Q: The target is a HigA-family addiction module antidote protein from Bacteroidota: MKRHKSLLIHPGEILREEVIKDRNLTIVEASKLLNVSRLTLSNIVNEKSGITPNMALKIAYVFGGNAELWFRLQQNYDFALAEQAFEIEGLHKHFAH

The starting binder is a nanobody, numbered sequentially along its chain: QWQLVESGGGLVQAGGSLRLSCTASGFTGDILRIGWYRQTAGNEREWVAFILLFGALRYADSVKGRFTISRDNAKNTVYLQMNSLKPEDTAVYYCAALVLGPYPPLQYWGQGTPVTVSS

Modelled complex:
Amino acid sequence: MKRHKSLLIHPGEILREEVIKDRNLTIVEASKLLNVSRLTLSNIVNEKSGITPNMALKIAYVFGGNAELWFRLQQNYDFALAEQAFEIEGLHKHFAH
Amino acid sequence: QWQLVESGGGLVQAGGSLRLSCTASGFTGDILRIGWYRQTAGNEREWVAFILLFGALRYADSVKGRFTISRDNAKNTVYLQMNSLKPEDTAVYYCAALVLGPYPPLQYWGQGTPVTVSS
Repeated sequence: MKRHKSLLIHPGEILREEVIKDRNLTIVEASKLLNVSRLTLSNIVNEKSGITPNMALKIAYVFGGNAELWFRLQQNYDFALAEQAFEIEGLHKHFAH
Repeated sequence: QWQLVESGGGLVQAGGSLRLSCTASGFTGDILRIGWYRQTAGNEREWVAFILLFGALRYADSVKGRFTISRDNAKNTVYLQMNSLKPEDTAVYYCAALVLGPYPPLQYWGQGTPVTVSS
């Protein structure tokens, strides 16, 4: 069953809007706190790159929250994109008994 | 099972106010967003206002400055204060929550509470 269109929530939006902006941090300041390059963080908050498990740990350690939550947010985004792009052509079911 | 129960709808004159309540109960999980949609006859439901995972607030342009969403975590209740109501706000208002558990995230809906704004 296909989810409602609003289910495509990139975790970078949440990081940008609910964490970084709420603390009045610049991208430079937040990247220093996370010990990552400015470019790395900029790509995440502009939804060009995903959150790796290591980045999820860093975000939770520095800003609080649950690292598994950030990781699950990324996994849900990735699955939603994959479902939207999925092509069944050339695939055949081979189910076990 | 997650359950969302709305209350507070009714009939009100234009320019008046109503306060909707939504009480949540059910399974554990992270609420990615919780808030309100509304639906007029013959149309799809449209979002109105949400509280996001870390407390950020979002409002549809049509209600900004007139509606306020808030939450009382002790009561597991989300409120929508609707001021300066217009006939165009007439709709069935639904509480909705997007809950992150195992994939996929699931959207839960209340039964709806009708709001009528008379001119």

A: Every structure and binding outcome discussed here is a computational prediction, not a measurement.

Q: What does A56G, in the binder's CDR2, do?

A: This mutant is predicted to bind better and becomes the running best. Alanine rests against target E18 and hydrogen-bonds to it through the backbone, whereas glycine only grazes target D22. The binder shifts: G55 loses its bond to E18, but R58 gains a hydrogen bond to the target's E17 backbone and a salt bridge with D22. Glycine's flexibility may allow this rearrangement.

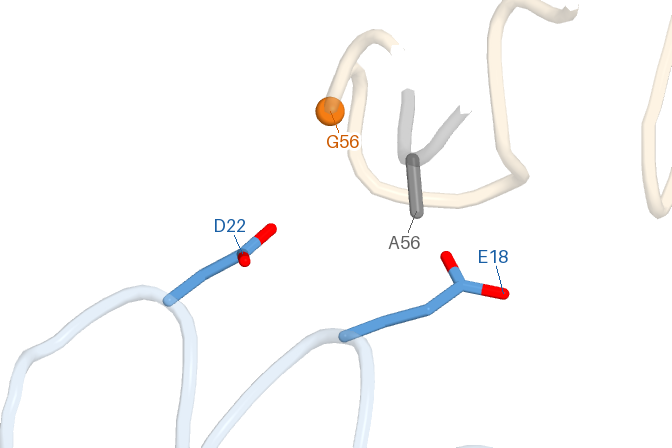
Binder mutation A56G, with the old side chain in gray, the new residue in orange and target E18 and D22 in blue. Here and below, any dashes link polar atoms that lie close in one sampled model; a bond that most other predictions lack is treated as absent in the text.

Q: What about L52F, in the same loop?

A: It is far inferior by the score. Both side chains lie against target E18, so the contacts do not explain the drop.

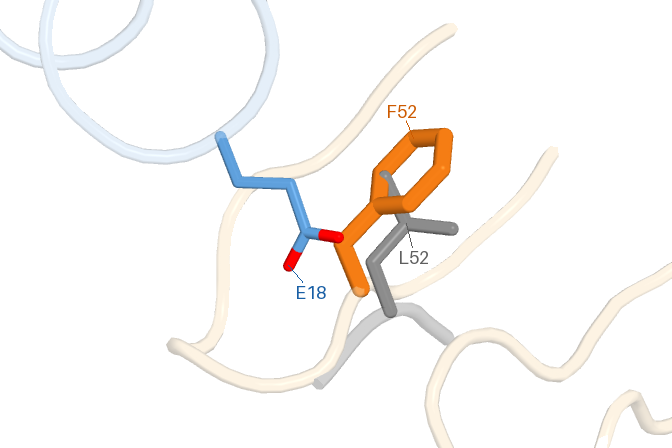
L52F beside target E18.

Q: How does R33N, in CDR1, fare?

A: The calculation disfavors it. Neither arginine nor asparagine makes a consistent contact with the target, leaving the cause unclear.

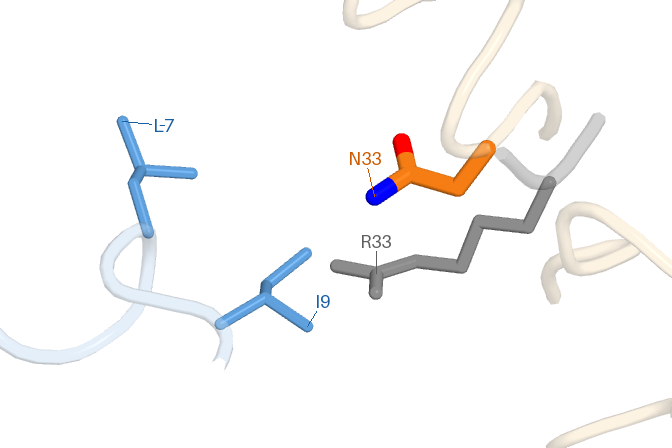
R33N with target L7 and I9.

Q: And R58G, in CDR2?

A: By the model, this mutant is much less likely to bind. It cannot be placed reliably on the target. Glycine has no side chain to bond with the target's E17 backbone or pair with D22, so it probably removes a polar anchor.

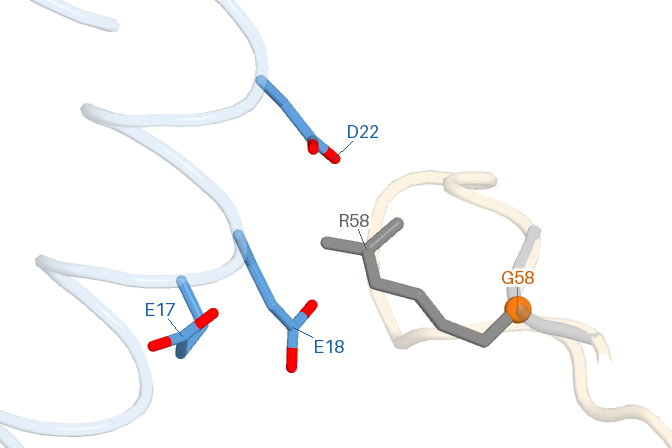
R58G overlaid on the earlier pose, with target E17, E18 and D22.

Q: What happens with the charge reversal R33D?

A: It is superior by the score and joins A56G in the running best. Where arginine has no stable partner, aspartate forms a salt bridge with target R3 and a hydrogen bond with H4. As the binder shifts, its R45 bonds backbone to backbone with target M1 and its F50 meets R3, although its F54 no longer leans on target E18. Since the similarly sized asparagine does not help, the negative charge probably matters.

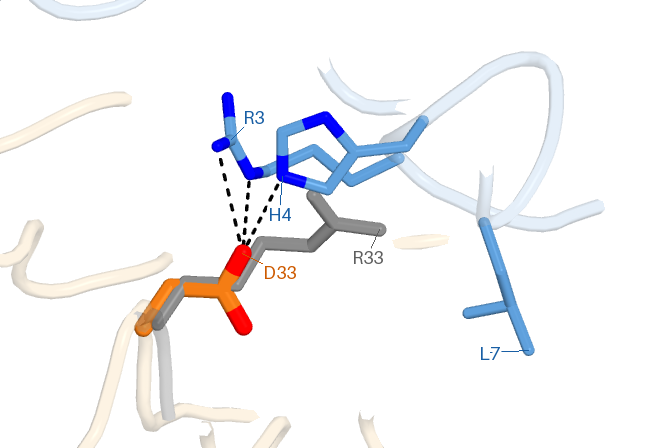
R33D with target R3, H4 and L7.

Q: What does F54K do in CDR2?

A: Predicted binding is far worse, and no dependable pose emerges. The phenylalanine sits against target I14, V19 and W70, with its backbone bonded to E18. That hydrophobic patch is likely a poor home for lysine's charge.

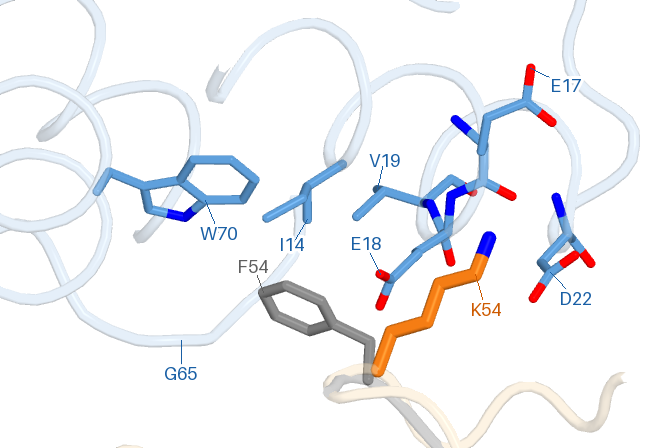
F54K overlaid on the earlier pose, with target residues including I14, V19 and W70.

Q: And the opposite charge, F54D?

A: It too is strongly disfavored by the calculation, with its placement uncertain. Both charges fare badly, suggesting that target I14, V19 and W70 need a large nonpolar partner.

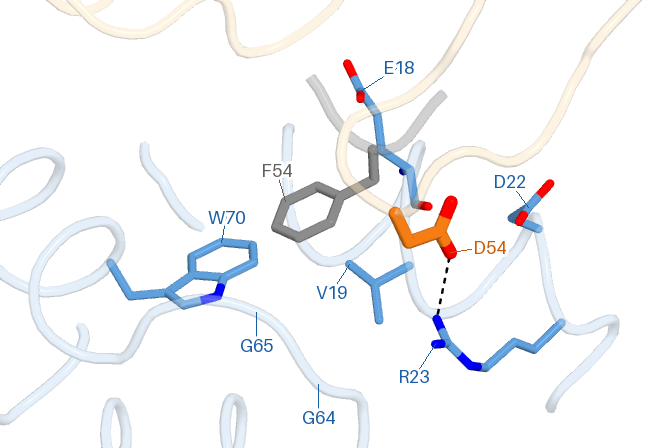
F54D with target residues including E18, V19, D22 and W70.

Q: How about L32W, in CDR1?

A: This mutant is far inferior by the score. Leucine only brushes target I9, E18 and L73, yet with tryptophan the model finds no convincing arrangement. There may be too little room for the double ring.

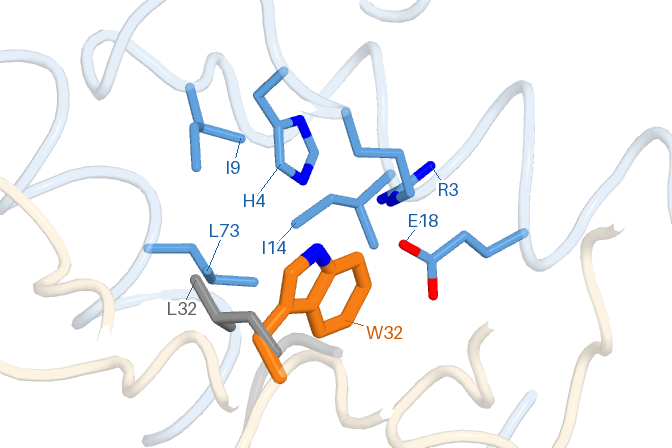
L32W overlaid on the earlier pose, with target residues including I9, E18 and L73.

Q: What does L52F do now that the binder carries D33?

A: Again it is predicted to bind much worse. Leucine contacts target R3 and E18, whereas phenylalanine meets L7 and I9 in a shifted pose. Binder W47 gains contacts, but the D30 salt bridge to target R72 goes, as do the bonds to target H4 and M1. Both attempts suggest that leucine's shape fits better than a ring.

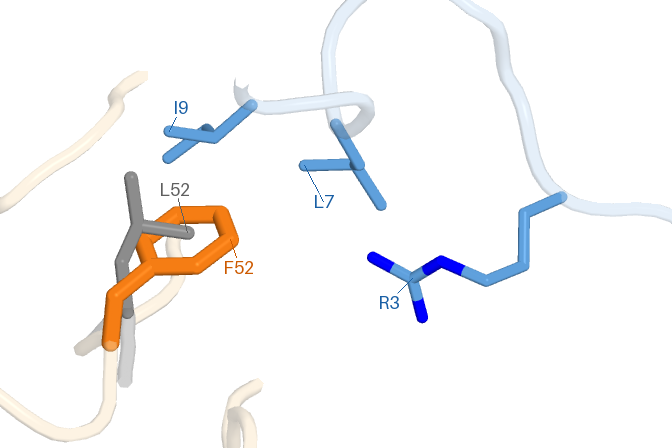
L52F with target R3, L7 and I9, the old binder overlaid on the new pose.

Q: What about L100Y, in CDR3?

A: The calculation strongly disfavors it. Leucine lies along the target helix at R72, L73 and N76, with a backbone bond to R72. Tyrosine keeps only L73. Binder Y103 also loses target E83, and binder F54 loses target V19, so the larger side chain may disturb how the whole binder sits.

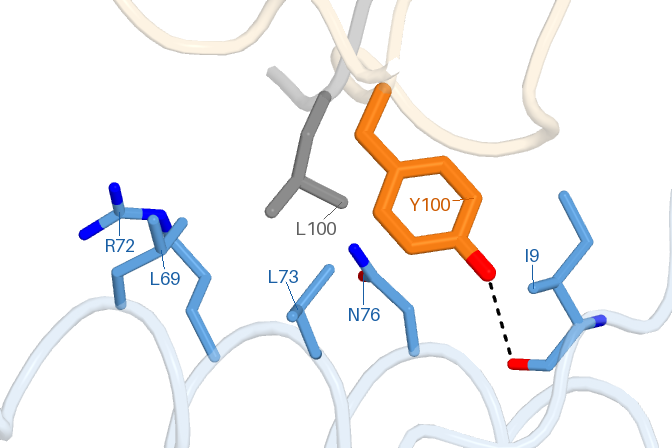
L100Y with target residues including R72, L73 and N76.

Q: How does D30V, in CDR1, compare with the running best?

A: It is less likely to bind, by the model. Aspartate touches target L69 and forms a salt bridge with R72. Valine cannot pair with that charge and only skims L69. Binder F54 regains side-chain contact with target E18, but links to target M1, R3 and H4 are lost.

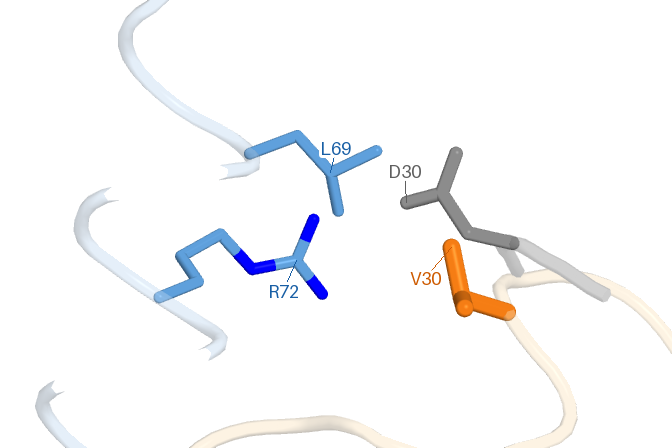
D30V with target L69 and R72.

Q: And D30E?

A: The two are about level by the score, so the running best keeps aspartate. Glutamate still touches target L69 but lacks the R72 salt bridge. That bridge therefore seems dispensable, and valine's cost may come from losing the acidic character or the other contacts.

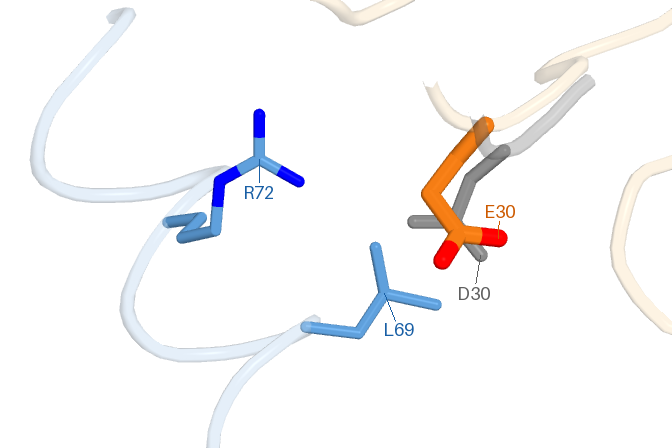
D30E with target L69 and R72.

Q: What does L98G do in CDR3?

A: It is predicted to bind worse. Leucine rests on target L7, while glycine just reaches R3. The binder moves and makes new contacts with the target's N-terminal loop, but its D33 and R45 lose their hydrogen bonds there. Leucine's bulk may help keep that loop aligned.

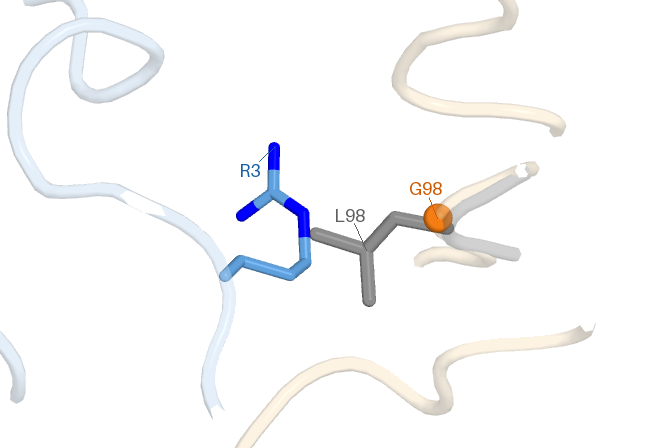
L98G with target R3, the old binder overlaid on the new pose.

Q: And Y103I, further along CDR3?

A: The calculation favors it, and the running best becomes R33D/A56G/Y103I. Tyrosine spans target N76, F79, A80 and E83, hydrogen-bonding to E83. Isoleucine keeps just the nonpolar F79 and A80, while binder P102 gains a backbone hydrogen bond to N76. The smaller side chain may let the loop settle against the helix.

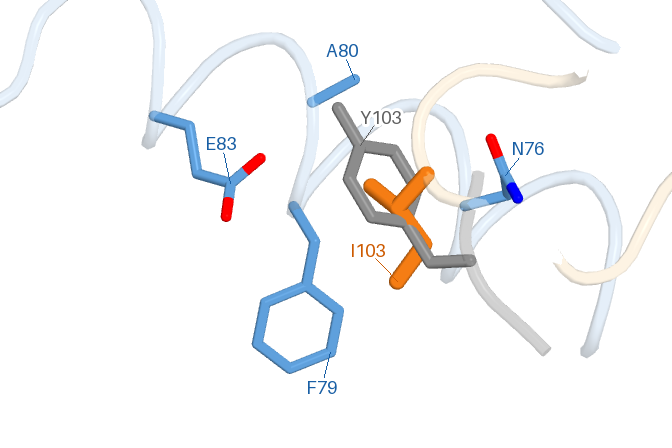
Y103I with target N76, F79, A80 and E83.

Q: Back in CDR1, what about L32V?

A: By the model, binding is much less likely. Leucine lightly touches target I9, I14, E18 and L73, but valine reaches only I9. Contacts elsewhere with target R3, H4 and V19 also disappear. Taken with the tryptophan result, this suggests a close requirement for size and shape.

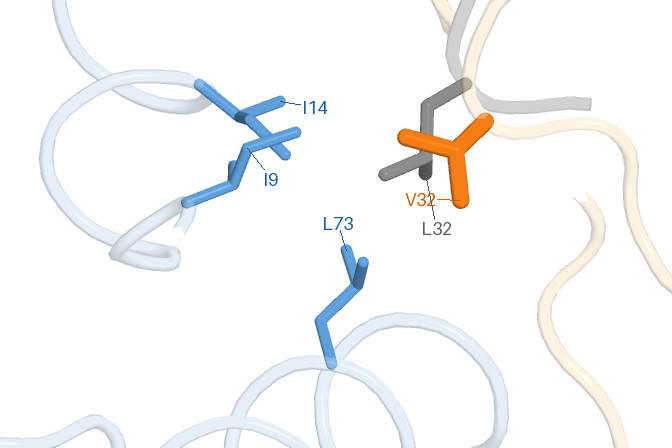
L32V with target I9, I14 and L73.

Q: How does L100Y fare alongside I103?

A: It is inferior by the score. Tyrosine keeps target L73 and hydrogen-bonds to R3, but gives up R72 and N76. The shifted pose adds some contacts while breaking those of binder D30 and the bond from D33 to target H4. In both backgrounds, leucine appears to follow the helix better.

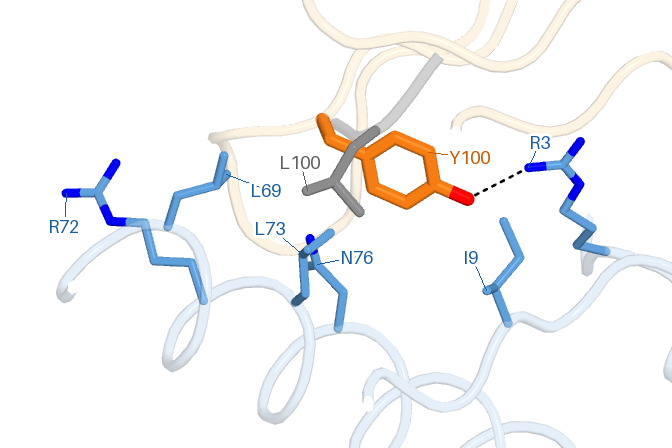
L100Y with target residues including R3, R72, L73 and N76.

Q: What about its neighbor, G101I?

A: This mutant is predicted to bind far worse. Glycine makes only glancing contact with target N76, and isoleucine leaves the pose unresolved. A branched side chain may crowd the helix or restrict the bend of CDR3.

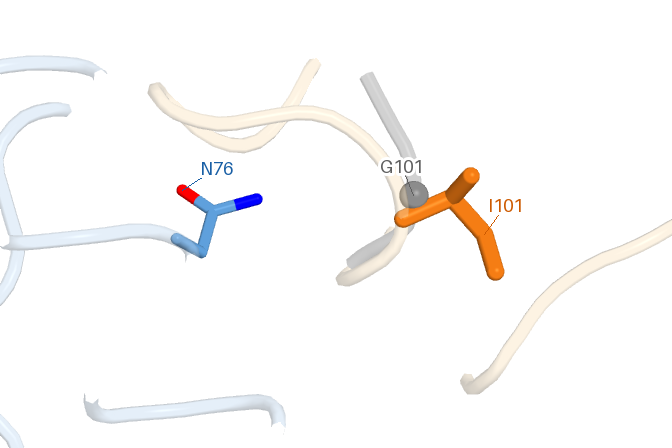
G101I overlaid on the earlier pose, with target N76.

Q: Which design is best overall?

A: R33D/A56G/Y103I is predicted to bind far better than the start, with moderate confidence in its modelled interface. Its sequence is: QWQLVESGGGLVQAGGSLRLSCTASGFTGDILDIGWYRQTAGNEREWVAFILLFGGLRYADSVKGRFTISRDNAKNTVYLQMNSLKPEDTAVYYCAALVLGPIPPLQYWGQGTPVTVSS

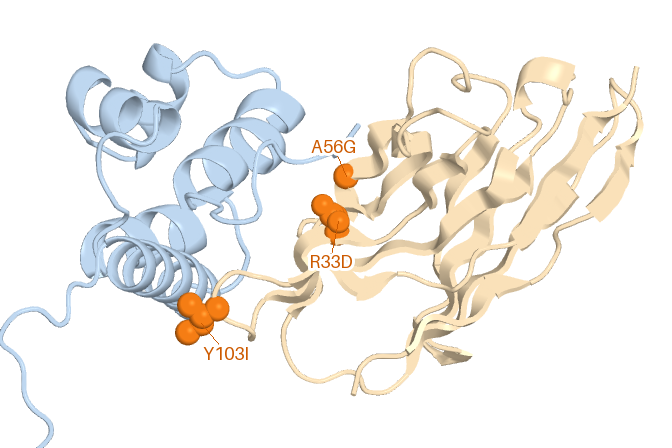
The final complex, with the target in pale blue, the binder in pale orange and side chains that differ from the start as orange spheres.

Q: What does this target want from a binder?

A: The predictions favor nonpolar contacts on its helices: binder F54 against target I14, V19, L69 and W70, binder L100 along R72, L73 and N76, and binder I103 on F79 and A80. Around these they favor complementary charges, with binder D33 facing target R3 and binder R58 facing target D22. Either acidic residue serves at binder position 30.

They also favor glycine at binder positions 56 and 101 and leucine at 32, 52 and 98, even where direct contact is slight. The changes to avoid, by the model, are a charge at 54, valine at 30 or 32, removing the side chain at 58 or 98, and added bulk at 32, 52, 100 or 101.